# Reading a minibinder interface, one variant at a time

The target was an Activator of Hsp90 ATPase homologue 1/2-like C-terminal domain-containing protein.

Target sequence: MAEYTYVTYIEGTPDQIWTALTDAAQSAEYWGHANVSDWKAGSRWEHQRTDGSGTADVVGTILEATPPARLVNTWEDPSVPEVVKPDVVTFTIESHDGIARLTVHHRNIADDEQLAIASRGWSAVLSNLKSYIELGRPLASVPWEMP

Starting minibinder, 94 residues: SPGEEFDRLMDALRDELDRRFPPDDPEGARFRRAVTAYSAFMKDYRRRAAAKGRSPDNMSWLDQSKFPRMEARMARLRKDPRFRAALDRAERRA

Structure prediction before any mutation:
Amino acid sequence: MAEYTYVTYIEGTPDQIWTALTDAAQSAEYWGHANVSDWKAGSRWEHQRTDGSGTADVVGTILEATPPARLVNTWEDPSVPEVVKPDVVTFTIESHDGIARLTVHHRNIADDEQLAIASRGWSAVLSNLKSYIELGRPLASVPWEMP
Amino acid sequence: SPGEEFDRLMDALRDELDRRFPPDDPEGARFRRAVTAYSAFMKDYRRRAAAKGRSPDNMSWLDQSKFPRMEARMARLRKDPRFRAALDRAERRA
């Protein structure tokens, strides 16, 4: 199994980043999906489409939620249930003099093909998150739809 | 069309699995769930791609992640002789 880490520095507070990750309306703005949960350890979370279909493209379980510093959740395809180990994503948010460092660690990635896809996906989404926090809007074009 | 041909094959395969496995057989249920999920994903993907006027190479990040997982699951099922027999029969009937 593979793993991936992405680190980015954002002009903002840990609370701003936490809310952008956990508020359904905000995640819909920069991620194109609503992140829905009560954000308590043991609870389900869903990455829902915003097109009115009600479809969750990703689901999982909250393993840890320590606002505003740390969020750990499984990352699962609801149409292909895992029977061995689900992917696990960890968000770590640390403050430093008006900026925050966001570290995203994604583990239990099945193979190199999935690793390559995850690396493109995280860099695109997190670039949008950074623009959303710093400028109040995502990037002008949807980066994960680039050729 | 290739999409209609695929959908006919998936329908025939589900029918063949129903004939080969009783409703409460856990392996039959596992096979049917996998085929249903794959068929539903491909229909949904084709619908979304057509609505955007985009080629398959412009898949969203999530679609790019999901598609290989679906293909890998189907490849594993094709190694099971019981699934392969159902698939071979469905291919002749589709």

In the starting model, binder helix 2 reached the target's Arg49 and Glu145. Helix 3 lay across a mixed target surface that included acidic Asp57 and Asp77, polar Gln114 and nonpolar Ile117 and Trp144.

All structures and binding changes here were predicted, not measured. Each variant was built from and compared with the best design so far, called the parent sequence.

## 1. Asp44Glu/Arg54Tyr

Binder Asp44, in helix 2, formed a salt bridge with target Arg49, while the binder's loop residue Arg54 had no stable contact. Replacing them with glutamate and tyrosine ranked far lower. No reliable binding pose emerged, so neither substitution could be singled out.

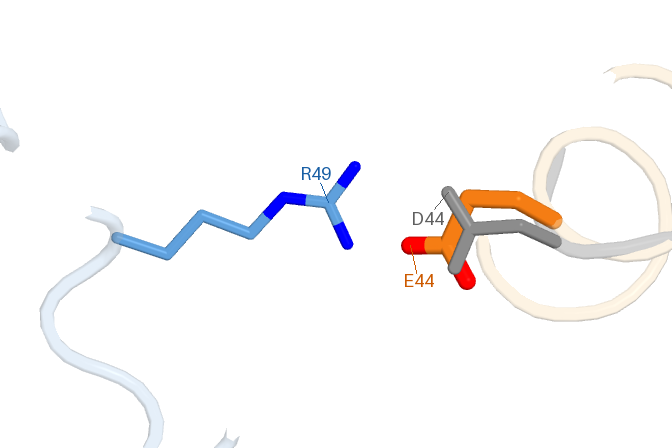
Asp44Glu near target Arg49, overlaid on the parent's pose, with the old side chain gray, the new one orange and the target residue blue. Each close-up shows one of several predicted models, with close polar atoms joined by dashes; the discussion ignores those that don't recur across predictions.

## 2. Pro68Ala

Alanine replaced binder Pro68, which rested against target Glu113 from helix 3. Predicted affinity was much higher, and this became the parent sequence. Alanine kept the same contact, so the benefit probably lay in the backbone: proline lacks the amide hydrogen used in helical hydrogen bonds, whereas alanine favors helices.

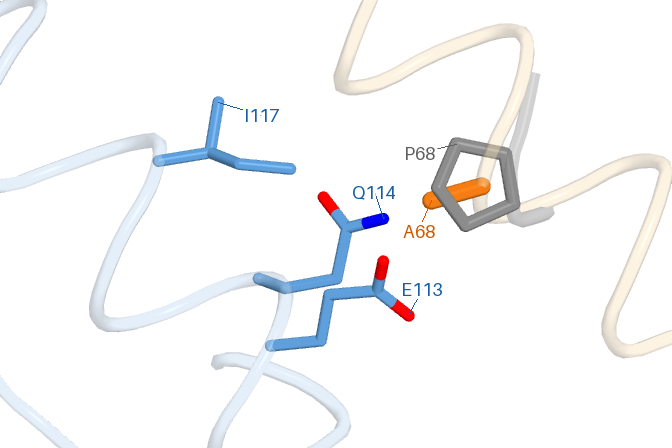
Pro68Ala with target Glu113, Gln114 and Ile117.

## 3. Arg54Val

In the new parent sequence, binder Arg54 formed a salt bridge with target Glu145. Valine was predicted to be tolerated, ranking about the same, and was not carried forward. It made no lasting contact, suggesting that this loop's salt bridge contributed little.

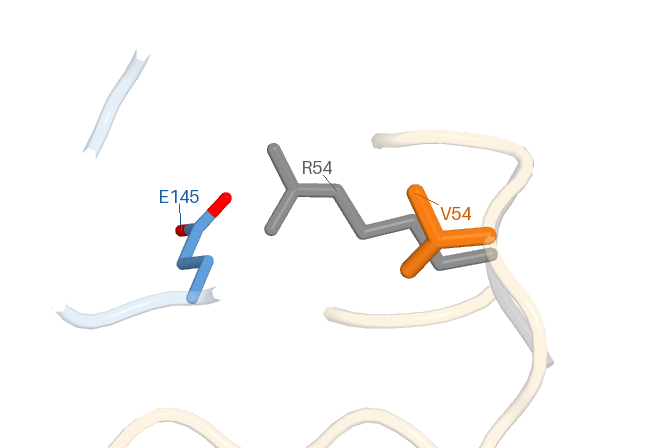
Arg54Val with target Glu145.

## 4. Leu62Pro

Binder Leu62, in helix 3, sat against target Val58. With proline there, the design ranked far worse. Proline met target Trp144 instead, and neighboring binder Trp61 lost its contact with target Gly121. Losing leucine's fit and constraining the helix may both have mattered.

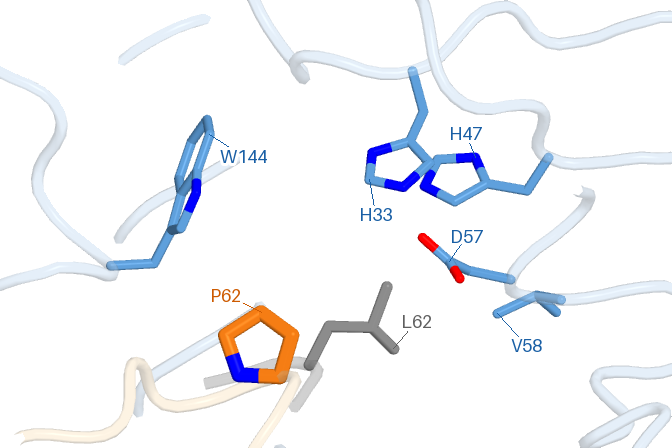
Leu62Pro with target His33, His47, Asp57, Val58 and Trp144.

## 5. Asp44Ile/Leu62Lys

This variant removed the charge from binder Asp44, the partner of target Arg49, and added one at binder Leu62, beside target Val58. The pair was expected to reduce affinity sharply. The binder could not be placed with confidence, leaving no contacts to interpret.

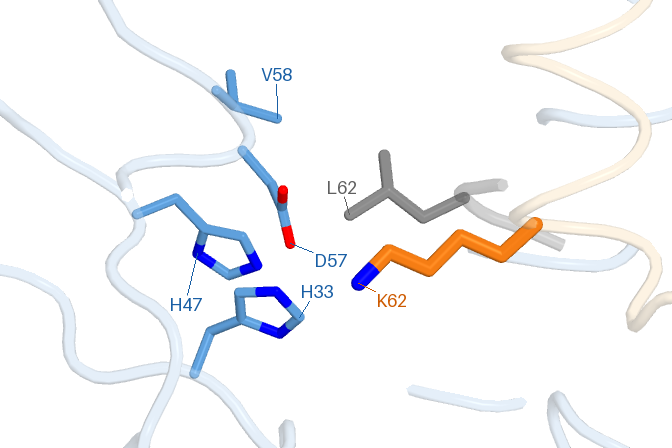
Leu62Lys overlaid on the parent's pose, with target His33, His47, Asp57 and Val58.

## 6. Leu62Lys

Here lysine alone replaced the binder leucine touching target Val58. The substitution was predicted to be severely damaging. Lysine lay against target Trp144, the pose shifted, and binder Asp44 lost its salt bridge to target Arg49. A charged side chain apparently suited leucine's nonpolar contact poorly.

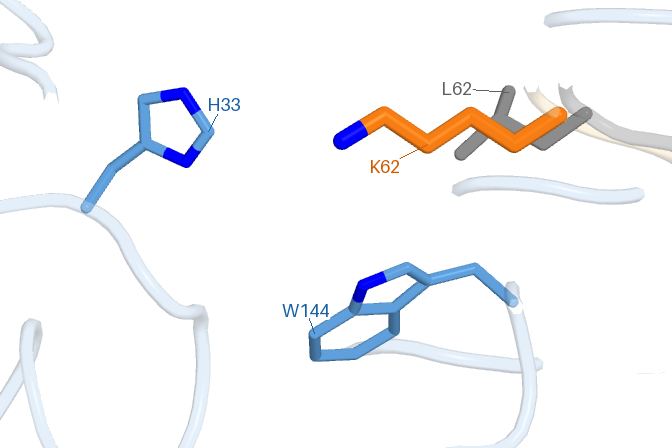
Leu62Lys with target His33 and Trp144, the parent binder overlaid on the new pose.

## 7. Leu62Arg/Lys66Arg

Two helix 3 residues became arginine. Binder Leu62 had touched target Val58, while binder Lys66 had hydrogen-bonded to the target's Asp57 backbone and paired with its Asp77. The variant ranked lower.

Binder Arg62 met target Trp144 and formed a salt bridge with target Glu145, and binder Arg66 formed one with target Asp57. But the pose moved, again separating binder Asp44 from target Arg49. The new charge pairs seemingly could not repay the loss of the original arrangement.

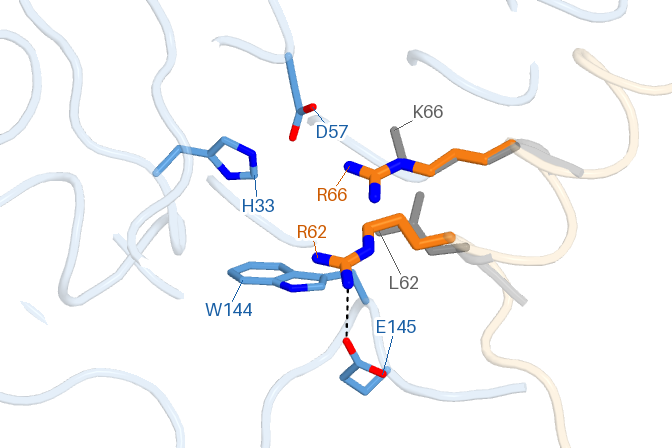
Leu62Arg/Lys66Arg with target His33, Asp57, Trp144 and Glu145, the parent binder overlaid on the new pose.

## 8. Arg69Gly

Binder Arg69, in helix 3, leaned on target Asp77. Trimming it to glycine was expected to enhance affinity, and the variant became the parent sequence. Glycine only grazed target Gln114, but binder Lys66 gained close contact with target Asp77. Removing a bulky, positive neighbor may have let the lysine settle.

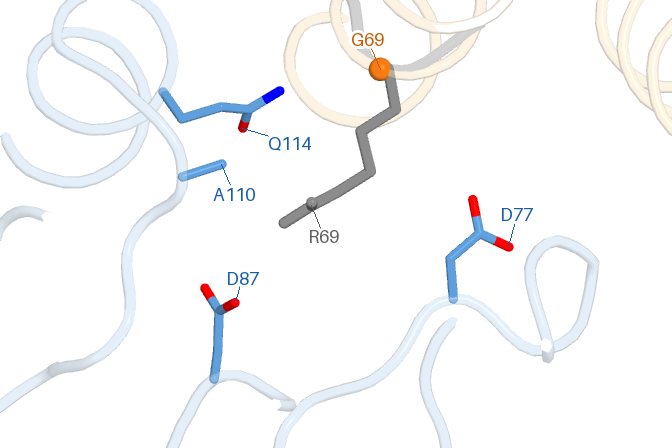
Arg69Gly with target Asp77, Asp87, Ala110 and Gln114.

## 9. Met70His

Binder Met70, next along helix 3, lightly brushed target Asp77, Ser79 and Val80. Histidine left predicted affinity essentially unchanged, and the parent sequence stayed. The new ring only skimmed target Ser79, apparently exchanging one marginal contact for another.

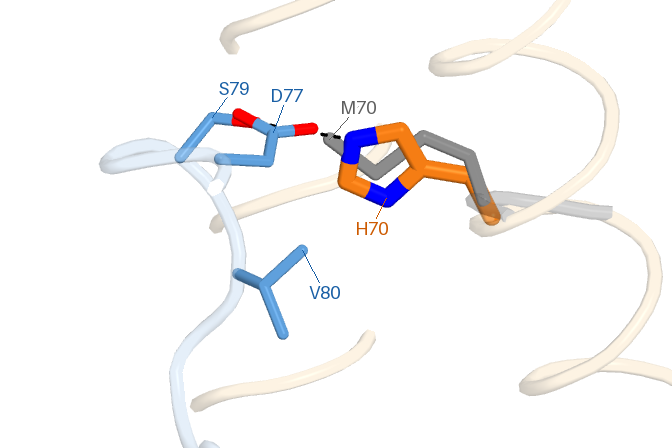
Met70His with target Asp77, Ser79 and Val80.

## 10. Asp44Thr

Threonine took the place of binder Asp44, the salt-bridge partner of target Arg49. Predicted affinity was far lower. Threonine scarcely reached the arginine, suggesting that a short, neutral polar group could not stand in for the carboxylate.

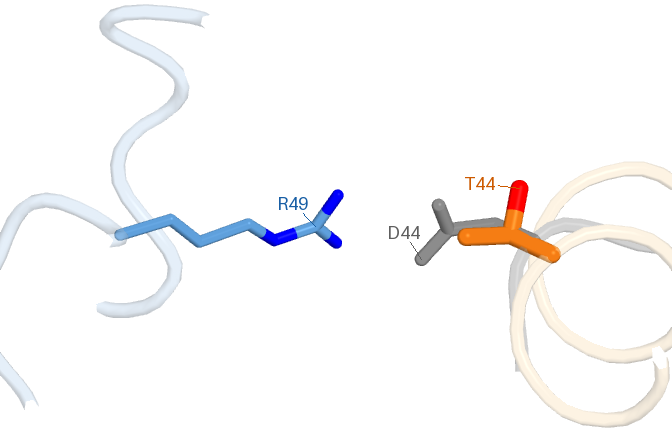
Asp44Thr with target Arg49.

## 11. Asp44Ile

The same binder aspartate, still paired with target Arg49 in the parent sequence, became isoleucine. This ranked far worse and yielded no dependable pose. Isoleucine's side chain offers arginine neither a charge nor a hydrogen bond, a plausible cause.

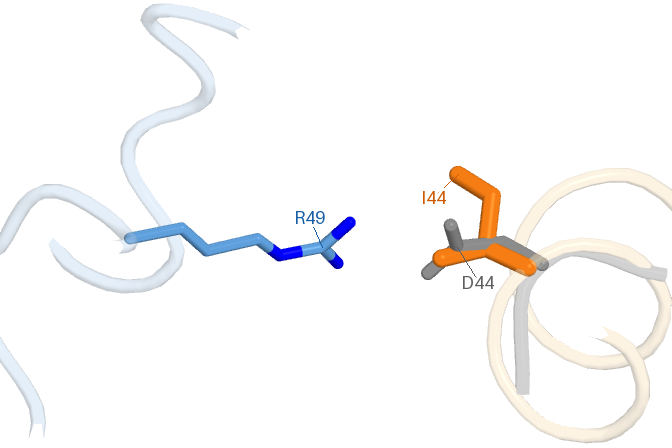
Asp44Ile overlaid on the parent's pose, with target Arg49.

## 12. Gly69Leu

Binder Gly69, in faint contact with target Gln114, was exchanged for leucine. The substitution was expected to reduce affinity. Leucine pressed against that glutamine, but binder Lys66 lost its packing against target Asp77. Like arginine before it, leucine may have been too bulky here.

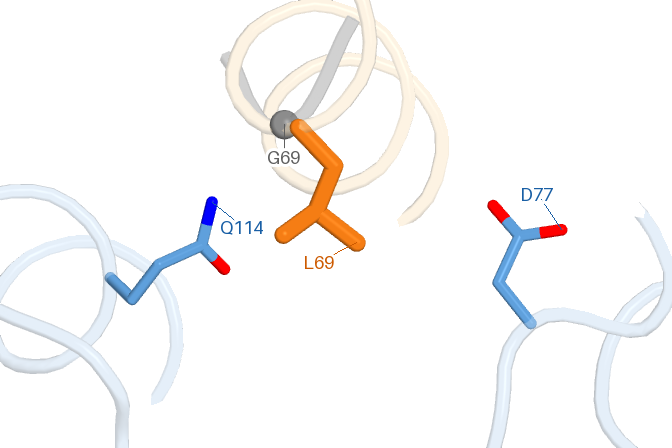
Gly69Leu with target Asp77 and Gln114.

## 13. Met70His/Arg73Leu

In helix 3, binder Met70 made glancing contacts around target Ser79, and binder Arg73 formed a salt bridge with target Glu82. Changing them to histidine and leucine ranked higher, and both were carried forward.

Binder His70 hydrogen-bonded to target Ser79 and touched target Val80, while binder Leu73 lay against target Pro81 and Glu82. Binder Arg30 took over the salt bridge, although binder Trp61 lost some packing. Histidine alone had been neutral, so leucine made the difference, possibly in cooperation with it, and probably by fitting against the proline ring.

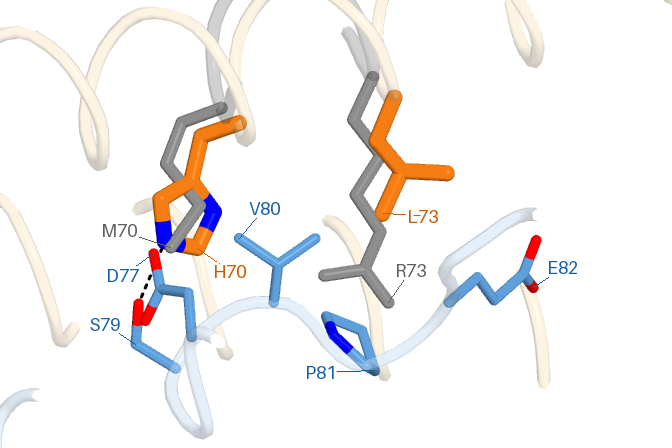
Met70His/Arg73Leu with target Asp77, Ser79, Val80, Pro81 and Glu82.

## 14. Asp44Tyr

Tyrosine replaced binder Asp44 opposite its charge partner, target Arg49. The change was predicted to be damaging. Tyrosine lay against the arginine and hydrogen-bonded to it, but these contacts were probably worth less than the salt bridge.

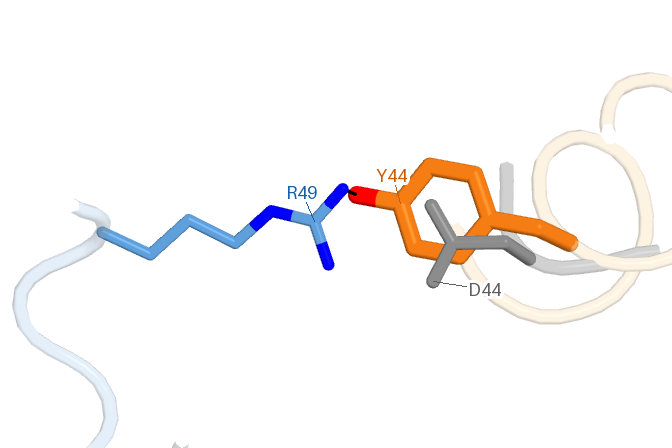
Asp44Tyr with target Arg49.

## 15. Leu73Ile

Binder Leu73, nestled against target Pro81 and Glu82, was swapped for its isomer. The variant ranked lower. Isoleucine only brushed target Val80 and Pro81, suggesting that branching nearer the backbone fitted this loop less well.

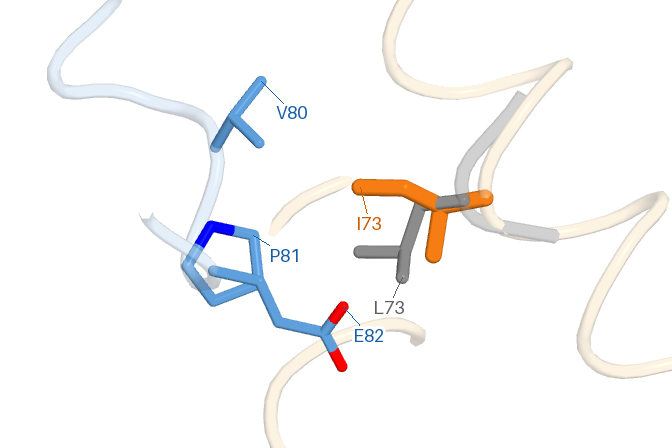
Leu73Ile with target Val80, Pro81 and Glu82.

## 16. Arg54Phe/Lys66Phe

Phenylalanines replaced binder Arg54 and Lys66, which formed salt bridges with target Glu145 and Asp77, respectively. Predicted affinity was much lower, and no credible pose was found. The earlier tolerance of valine at binder position 54 made the lysine's loss the likelier cause, though neither substitution was tested alone.

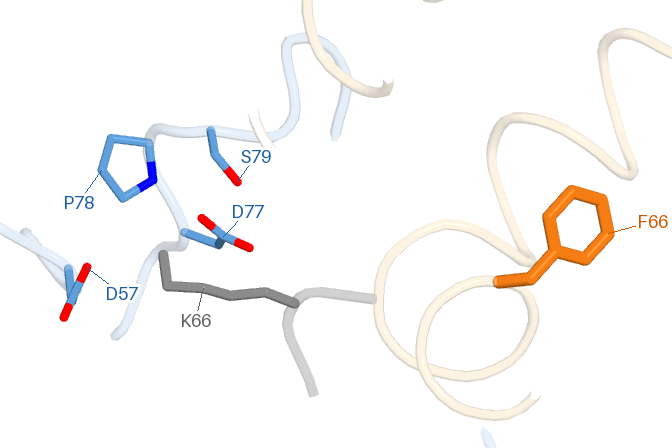
Lys66Phe overlaid on the parent's pose, with target Asp57, Asp77, Pro78 and Ser79.

## What this target wants from a binder

The best design was variant 13, carrying Pro68Ala/Arg69Gly/Met70His/Arg73Leu. It ranked far higher than the start, with a confidently predicted interface.

Final sequence: SPGEEFDRLMDALRDELDRRFPPDDPEGARFRRAVTAYSAFMKDYRRRAAAKGRSPDNMSWLDQSKFAGHEALMARLRKDPRFRAALDRAERRA

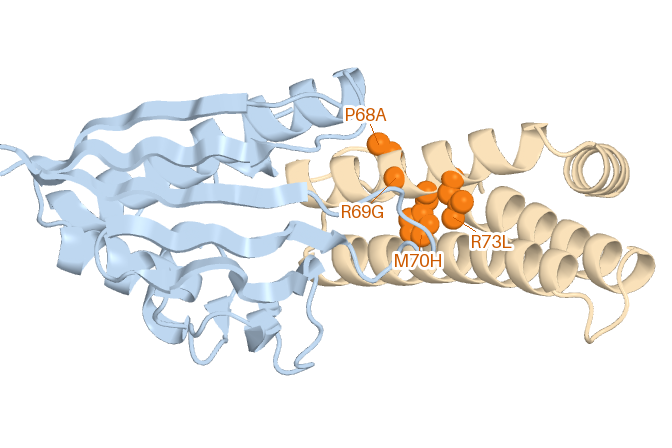
The final complex, with the target pale blue, the binder pale orange and side chains that differ from the start as orange spheres.

The predictions favored aspartate at binder position 44, facing target Arg49, and leucine at binder position 62, beside target Asp57 and Val58. They also appeared to favor binder Lys66 between target Asp57 and Asp77, though it was only changed alongside other residues. Binder Trp61 and Ser65 contacted target Trp144 and Gln114, respectively, but were never varied.

Further along binder helix 3, the preferred residues were helix-friendly alanine at 68, space-saving glycine at 69 and leucine at 73, accompanied by histidine at 70 against the target's Ser79 to Glu82 loop.

On the binder, the predictions argued against proline at 62 or 68, positive charge at 62, neutral replacements at 44, bulk at 69 and isoleucine at 73. New contacts counted for little when they came at the expense of binder Asp44, Leu62 or Lys66.